Side-chain swaps in a minibinder against an anti-anti-sigma factor

The site on this Saccharopolyspora anti-anti-sigma factor posed a problem of mixed chemistry. Its helices exposed leucine, isoleucine, valine and methionine side chains close to both acidic and basic groups, so a binder had to cover nonpolar surface without leaving the neighbouring charges buried and unpaired.

Target sequence: MPFAEFGRTEVPAPRTERSAEDLAPKAEKLSLRTTRPAPGVIVIEAAGILDMNSATQFAEAVRAHLTAATRTAVLDLSGLSFLSTDGVVVLMEAGHRALMRQANLVLVSQNRIVDRLLGILDITDRFTYASTADAAISAADATPALGEPVSRL

Starting binder, 64 residues: SRRAEIARARQEVLDQIAETKARIKGDGARLDRIYNRVQSLSDDDFEYMIKRKNLSRFIAFLAQ

Predicted complex (target, then binder):
């Protein structure tokens, strides 16, 4: 069987002098932290700038952590200093992914910048909201996932 | 002037929406709503909406 992968690994590798990482633009200053405060619940905290330069970073985090075991994903956007319409698309895509997995997506904004843009774009009603991450977590603990038994709820 | 620059940018966005609507099949009711919203936004809200962003992807996403 031909080892096409060997050919690729032995391709005169894009030599270190090519430094592909040096050519890629760094994502704008977006910081993401993921926690799992309860069974089936994930919280992704976003701080800084969510725009066209950081959208892929955010989308990858959602994909990595919104799994078949997830019942509720909380996106805490309270730390964003800026949100662009490219960032809004990524949020809407996250909502679609959650729906496909029968999971709830909950936004925590506590953030006039986020709220203002969603209102301007007339999509405020496309999302479910909680006032704080703790409120979202508490509500998720009280609500069993569709089709899956949880403790005593 | 600022007002004139905003008016030009607003018209460009409106033209993008109209062009996208002409390319989709069927009812463009969502694009009509966004068109009307963009047309009626205050200069401050419009400027905020376009800050650091490319509306083409947002418009295309809504056209699905």
């Amino acid at each position: 069987m031909p080892f096409a992968e060997f050919g690729r690994t032995e391709v005169p590798a894009p030599r270190t002098e090519r430094s592909a990482e040096d050519l890629a633009p760094k994502a704008e200053k977006l910081s993401l932290r993921t926690t799992r405060p309860a069974p089936g619940v994930i919280v992704i905290e976003a701080a800084g700038i969510l725009d066209m330069n950081s959208a892929t970073q955010f989308a990858e985090a959602v994909r990595a952590h919104l799994t078949a075991a997830t019942r509720t994903a909380v996106l805490d956007l309270s730390g964003l200093s800026f949100l662009s319409t490219d960032g809004v698309v990524v949020l809407m895509e996250a909502g679609h992914r959650a729906l496909m997995r029968q999971a709830n997506l909950v936004l925590v904004s506590q953030n006039r910048i986020v709220d203002r843009l969603l209102g301007i774009l007339d999509i405020t009603d496309r999302f479910t909201y909680a006032s704080t991450a703790d409120a979202a977590i508490s509500a998720a603990d009280a609500t069993p996932a569709l089709g899956e038994p949880v403790s005593r709820l | 002037s600022r007002r004139a620059e905003i008016a030009r940018a607003r018209q460009e966005v409106l033209d993008q929406i109209a062009e996208t609507k002409a390319r989709i099949k069927g009812d463009g009711a969502r694009l009509d709503r966004i068109y009307n919203r963009v047309q009626s936004l205050s200069d401050d809200d419009f400027e905020y909406m376009i800050k650091r962003k490319n509306l083409s992807r947002f418009i295309a996403f809504l056209a699905q």

All structures and effects described here came from a structure prediction model, not from measurement, and real binding may differ. In the starting design, binder helices 2 and 3 met the target stretch from I113 to D122, while helix 4 lay against target T85, V89, M92 and E93. Each candidate was made from, and compared with, the best design so far, called the baseline.

(1) The candidate carrying L55V and R57S was predicted to bind better than the start. In binder helix 4, L55 had rested against target T85, which the shorter valine only grazed. R57 had formed a salt bridge with target E93, whereas serine hydrogen-bonded to target D86. A short polar group may have suited this acidic edge better than a long, flexible one, although neither swap could be credited alone. Both entered the baseline.

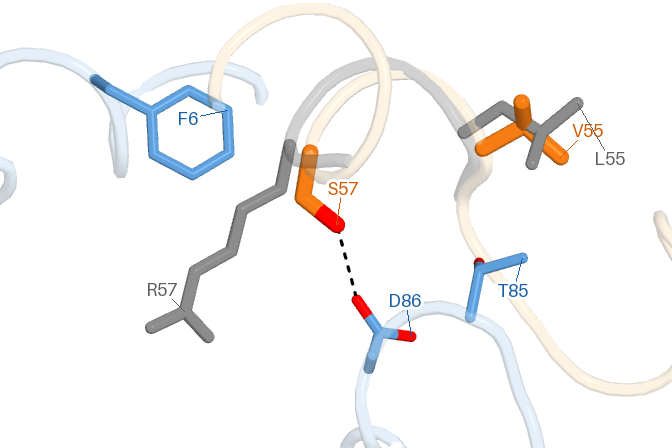
R57S and L55V near target F6, T85 and D86, with old side chains in gray, new ones in orange and target residues in blue. Only one of the repeated predictions is pictured each time, with dashes for its possible hydrogen bonds; some don't hold up in repeat predictions, and the text doesn't count them.

(2) Y48S together with S56D ranked far lower. Y48, in binder helix 3, had lain against target R116, L117 and I120, while S56 in helix 4 had no consistent partner. The model could not place this candidate reliably on the target. Removal of the aromatic ring from that largely nonpolar surface seemed the likelier cause, and the baseline was kept.

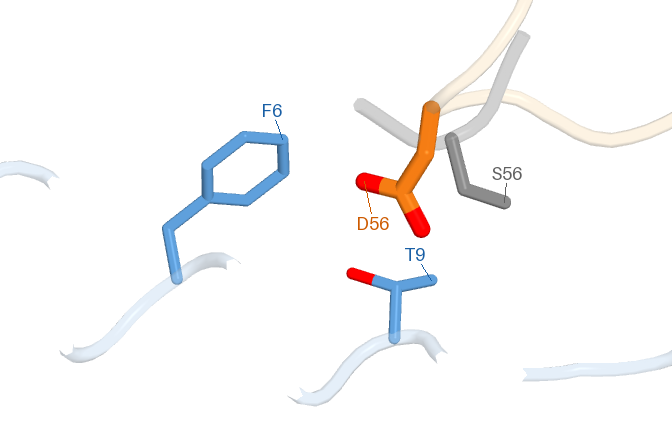
The S56D swap, shown with target F6 and T9.

(3) With Y48Q and A60I, predicted affinity was much lower, and no dependable binding arrangement emerged. Binder A60, in helix 4, had made no lasting contact with the target. Glutamine at position 48 offered more length than serine, but its flexible amide was probably a poor substitute for a broad ring against target L117 and I120. Neither swap was retained.

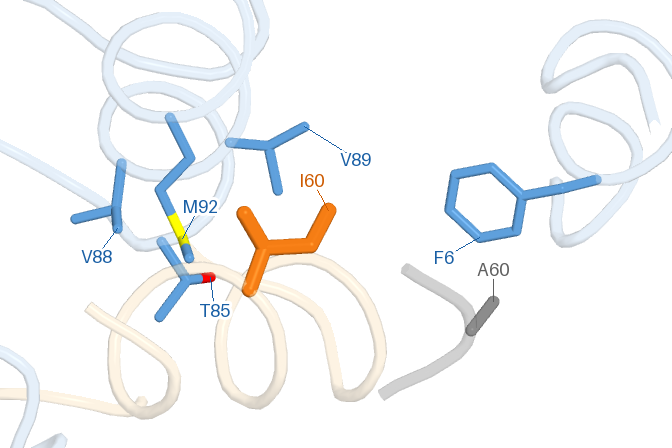
The A60I swap, shown with target F6, T85, V88, V89 and M92.

(4) The calculation strongly disfavored R33K combined with R37Y, both in binder helix 2. R33 had held target D122 through a salt bridge and a hydrogen bond to its backbone, and R37 had leaned on target I120 and D122. The candidate's position was too uncertain for new contacts to be assigned. Lysine preserved one positive charge, but the loss of both guanidinium groups may have left the aspartate and nearby backbone oxygens poorly served.

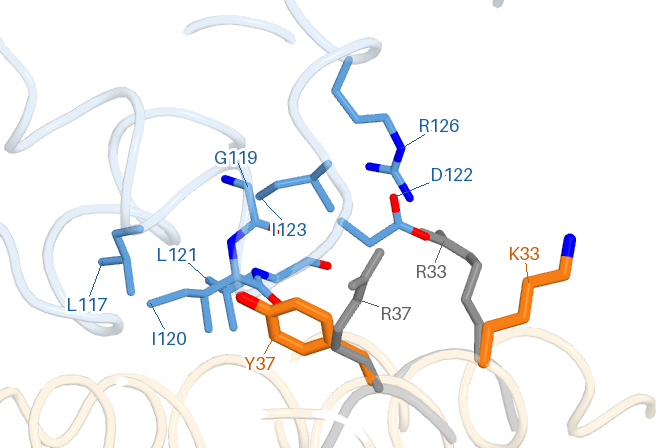
R37Y and R33K beside the target stretch from G119 to I123, with target L117 and R126.

(5) R37M on its own made binding far less likely, by the model, which found no convincing placement for it. Methionine could imitate the hydrocarbon stem that arginine had laid against target I120 and D122, but it carried no charge and no side-chain hydrogen-bond donor. This suggested that nonpolar bulk was not enough at position 37.

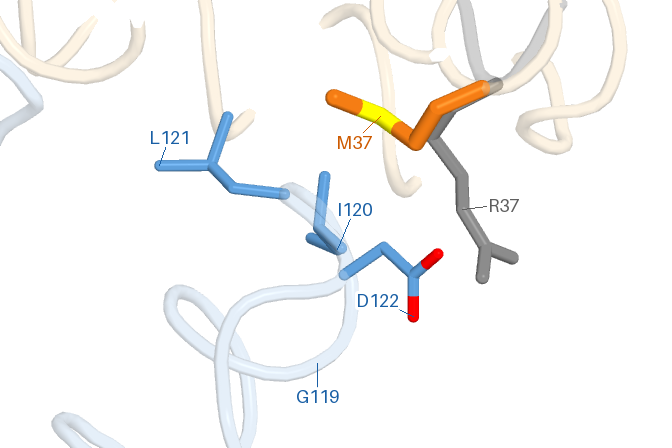
The R37M swap beside target G119, I120, L121 and D122.

(6) The single swap D45A was predicted to bind much worse. From binder helix 3, D45 had formed a salt bridge with target R116 and also touched target I120. With alanine there, the complex was no longer predicted with confidence, plausibly because the charge pair had helped to position the helix.

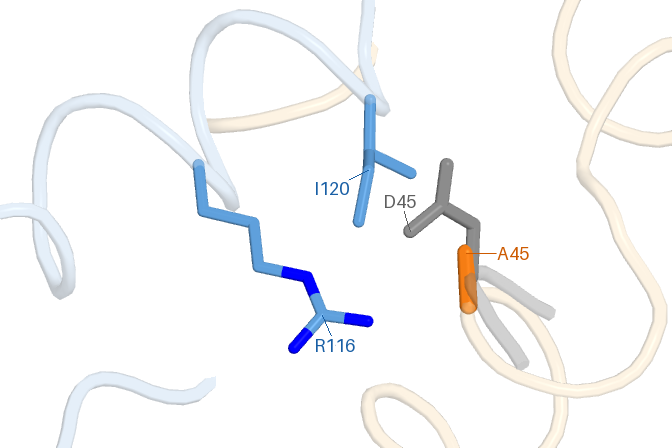
The D45A swap with target R116 and I120.

(7) Y48Q, this time alone, ranked far below the baseline. The ring that had covered target R116, L117 and I120 was gone, and the model again failed to settle on a complex. This swap was therefore sufficient for a loss like that of candidate 3, although the effect of A60I remained unknown.

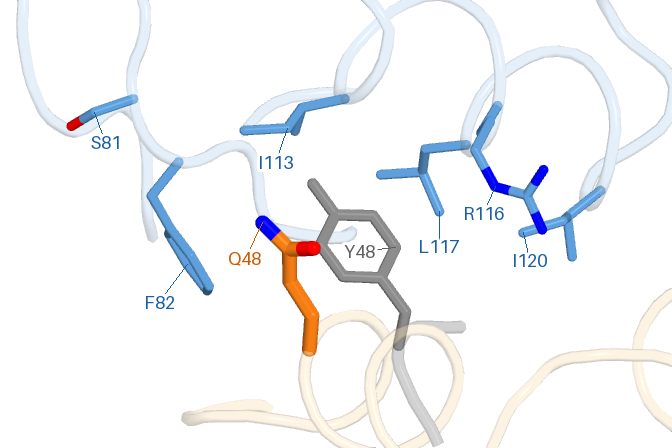
The Y48Q swap among target F82, I113, R116, L117 and I120.

(8) For D45L, predicted affinity fell sharply, and the binder had no well-defined position. Leucine might in principle have packed against target I120, but it could not pair with target R116. Since a small and a large nonpolar residue both fared badly, the missing carboxylate was a more plausible explanation than size.

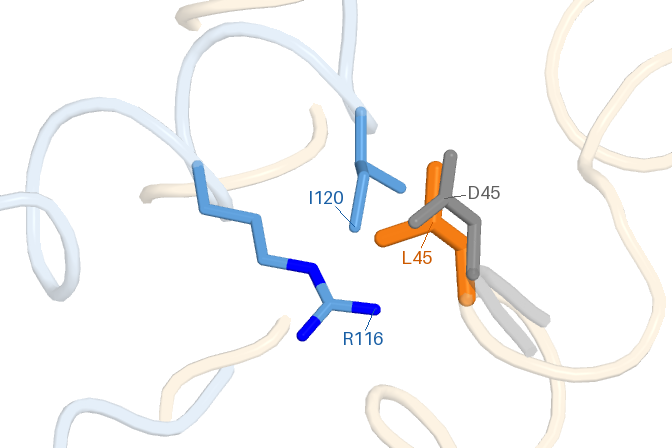
The D45L swap with target R116 and I120.

(9) The pairing of N54E and F61Y was strongly favored by the calculation. In the binder loop before helix 4, N54 had only brushed target T85 and D86; E54 hydrogen-bonded to T85 through its backbone and lay against D86. Nearby, binder R52 gained contacts with target S84 and L117 and a backbone-to-backbone hydrogen bond with T85, while binder K51 left target F82. In helix 4, Y61 covered target V89, M92 and E93 just as phenylalanine had. The contacts pointed to a better-seated loop, but the two effects were not separated. Both swaps were carried forward.

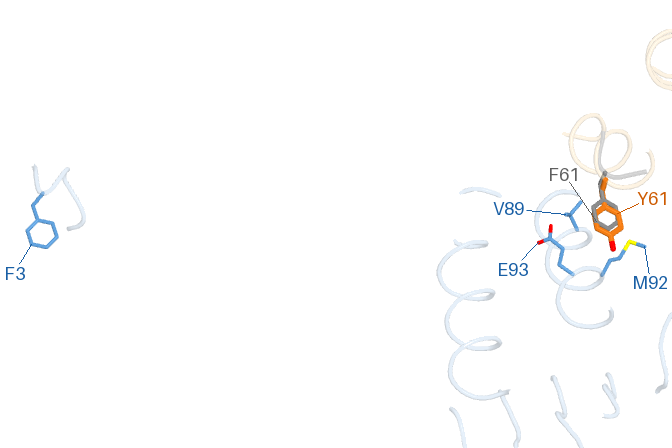
The F61Y swap with target F3, V89, M92 and E93.

(10) A candidate combining the reversal E54N with F58S was far less likely to bind, by the model, and could not be placed with any certainty. F58 had reached from binder helix 4 to target V88, V89, M92, L121 and I123, bridging both sides of the nonpolar patch. Serine would probably have left that space unfilled. The contacts of binder E54 with target T85 and D86 were also at stake, so the loss could not be assigned to one swap.

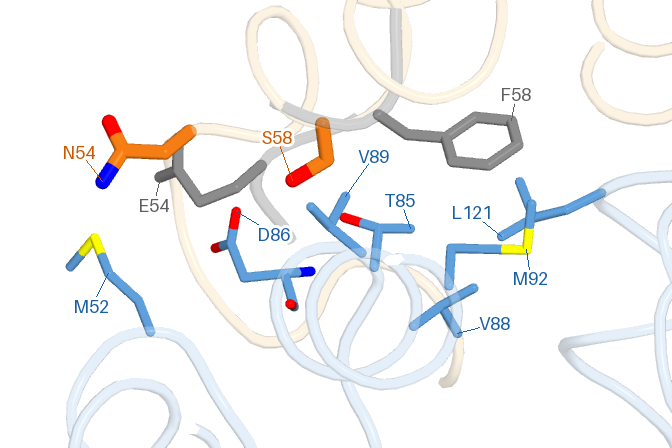
F58S and E54N with target M52, T85, D86, V88, V89, M92 and L121.

(11) I34F ranked far higher than the baseline. Both side chains reached from binder helix 2 to target L121, and the larger ring may have covered that leucine more fully. Elsewhere, binder S57 settled against target D86, but binder E54 also came close to that like charge. The salt bridge from binder R33 to target D122 disappeared, as did the backbone bond from binder R52 to target T85 and the contact of binder F58 with target V88. These changes did not readily explain so large a gain. F34 joined the baseline.

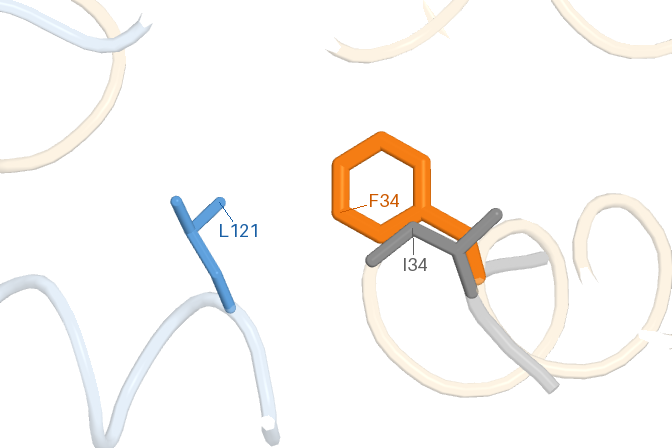
The I34F swap beside target L121.

(12) The D44Y candidate was predicted to bind far worse. D44, in binder helix 3, had made only glancing contact with target R116, whereas tyrosine packed against it. However, the backbone-to-backbone bond between binder K53 and target T85 was lost, along with the packing of binder S57 on target D86. The bulky ring may have shifted the binder, and removing a negative charge near the arginine may have added to the cost.

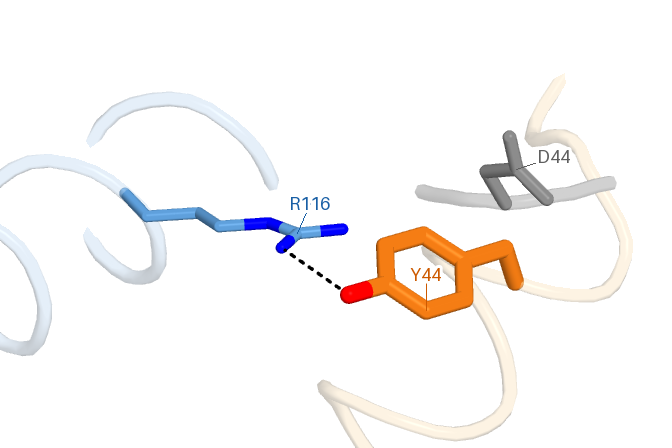
The D44Y swap beside target R116.

(13) Predicted affinity was lower with R37N and Y61F. Binder R37 had hydrogen-bonded to the backbone of target G119 and I120 and rested on D122; the shorter asparagine kept only the bond to I120. Binder R33 regained its bonds to target D122, evidently without making up the difference. Either ring at position 61 contacted target V89 and M92, so reduced reach at position 37 was the more visible cause, though a role for the tyrosine hydroxyl was not excluded.

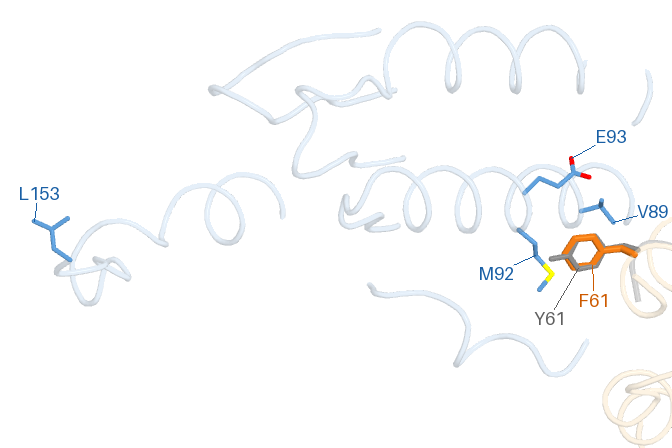
The Y61F swap with target V89, M92, E93 and L153.

(14) D45S with Y61T was heavily disfavored by the calculation. Serine still touched target I120 but gave up the salt bridge to target R116, in keeping with the other swaps at position 45. Threonine reached target V89 but not M92, which binder F58 now contacted instead. The backbone pairing of binder K53 with target T85 and the packing of binder S57 on target D86 were also lost. Either swap could have contributed.

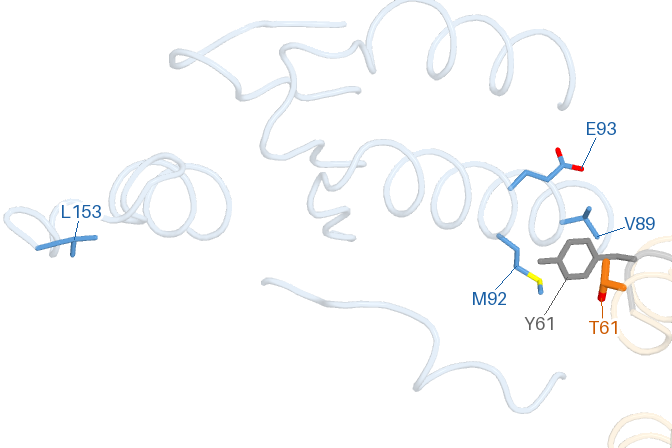
The Y61T swap with target V89, M92, E93 and L153.

(15) The candidate with Y48F and S57E ranked lower. Phenylalanine kept the ring contacts with target R116, L117 and I120 and also touched I113, but it lacked the hydroxyl that had bonded to the I113 backbone. At position 57, glutamate remained against target D86 but lost serine's hydrogen bond and brought a like charge to that spot. Each swap thus removed a hydrogen bond, which may account for the decline, and the baseline stood.

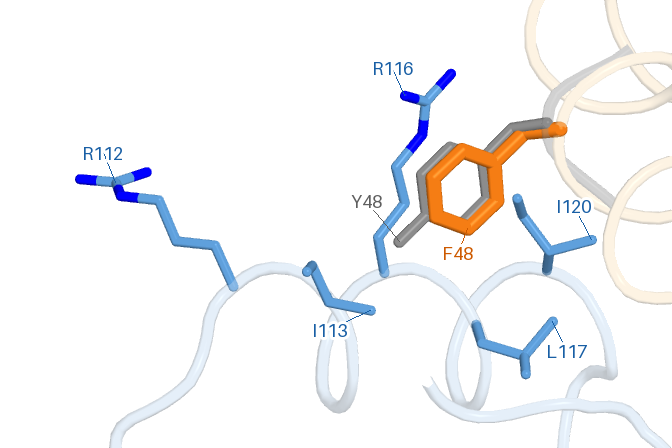
The Y48F swap among target R112, I113, R116, L117 and I120.

(16) F34A and Y48T together made binding much less likely, by the model, and yielded no trustworthy complex. Binder F34 had covered target L121, while Y48 had bonded to the backbone of target I113 and lain across R116, L117 and I120. Two small side chains presumably could not replace the surface of two rings, although their separate costs were unknown.

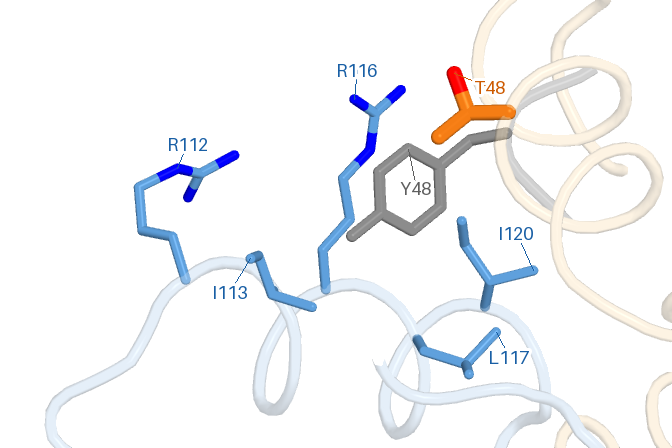
The Y48T swap among target R112, I113, R116, L117 and I120.

The best design overall was candidate 11, which carried I34F, N54E, L55V, R57S and F61Y. It was predicted to bind far better than the start, and its interface was modelled with confidence.

Final binder sequence: SRRAEIARARQEVLDQIAETKARIKGDGARLDRFYNRVQSLSDDDFEYMIKRKEVSSFIAYLAQ

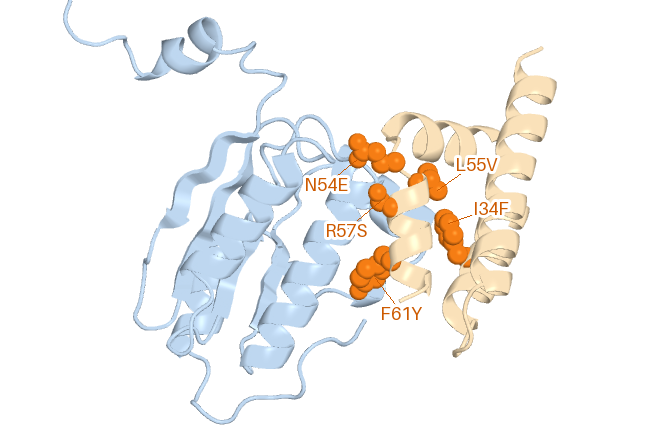
The whole final complex, with the target in pale blue, the binder in pale orange and the side chains that differ from the start as orange spheres.

Taken together, the predictions favored a binder that covered the target's nonpolar surface with aromatic rings: F34 on target L121, Y48 on target R116, L117 and I120, F58 on target V89, L121 and I123, and Y61 on target V89 and M92. Single swaps supported this at positions 34 and 48, whereas the evidence at 58 and 61 came from paired swaps. Binder L41, M49 and R52 added packing but were never varied.

Around those rings, the model preferred closely matched polar groups. These were a carboxylate at binder position 45 for target R116, arginine at 37 for the backbone of target G119 and I120, and probably the tyrosine hydroxyl at 48 and a small hydrogen-bond donor at 57 for target D86. Binder residues 53 to 55 held target T85 through their backbone, and E54 was accommodated despite lying near target D51 and D86. The predictions argued against replacing the rings with small or flexible polar residues, removing the charge at 37 or 45, and placing a bulky tyrosine at 44, even though it added contact with the target.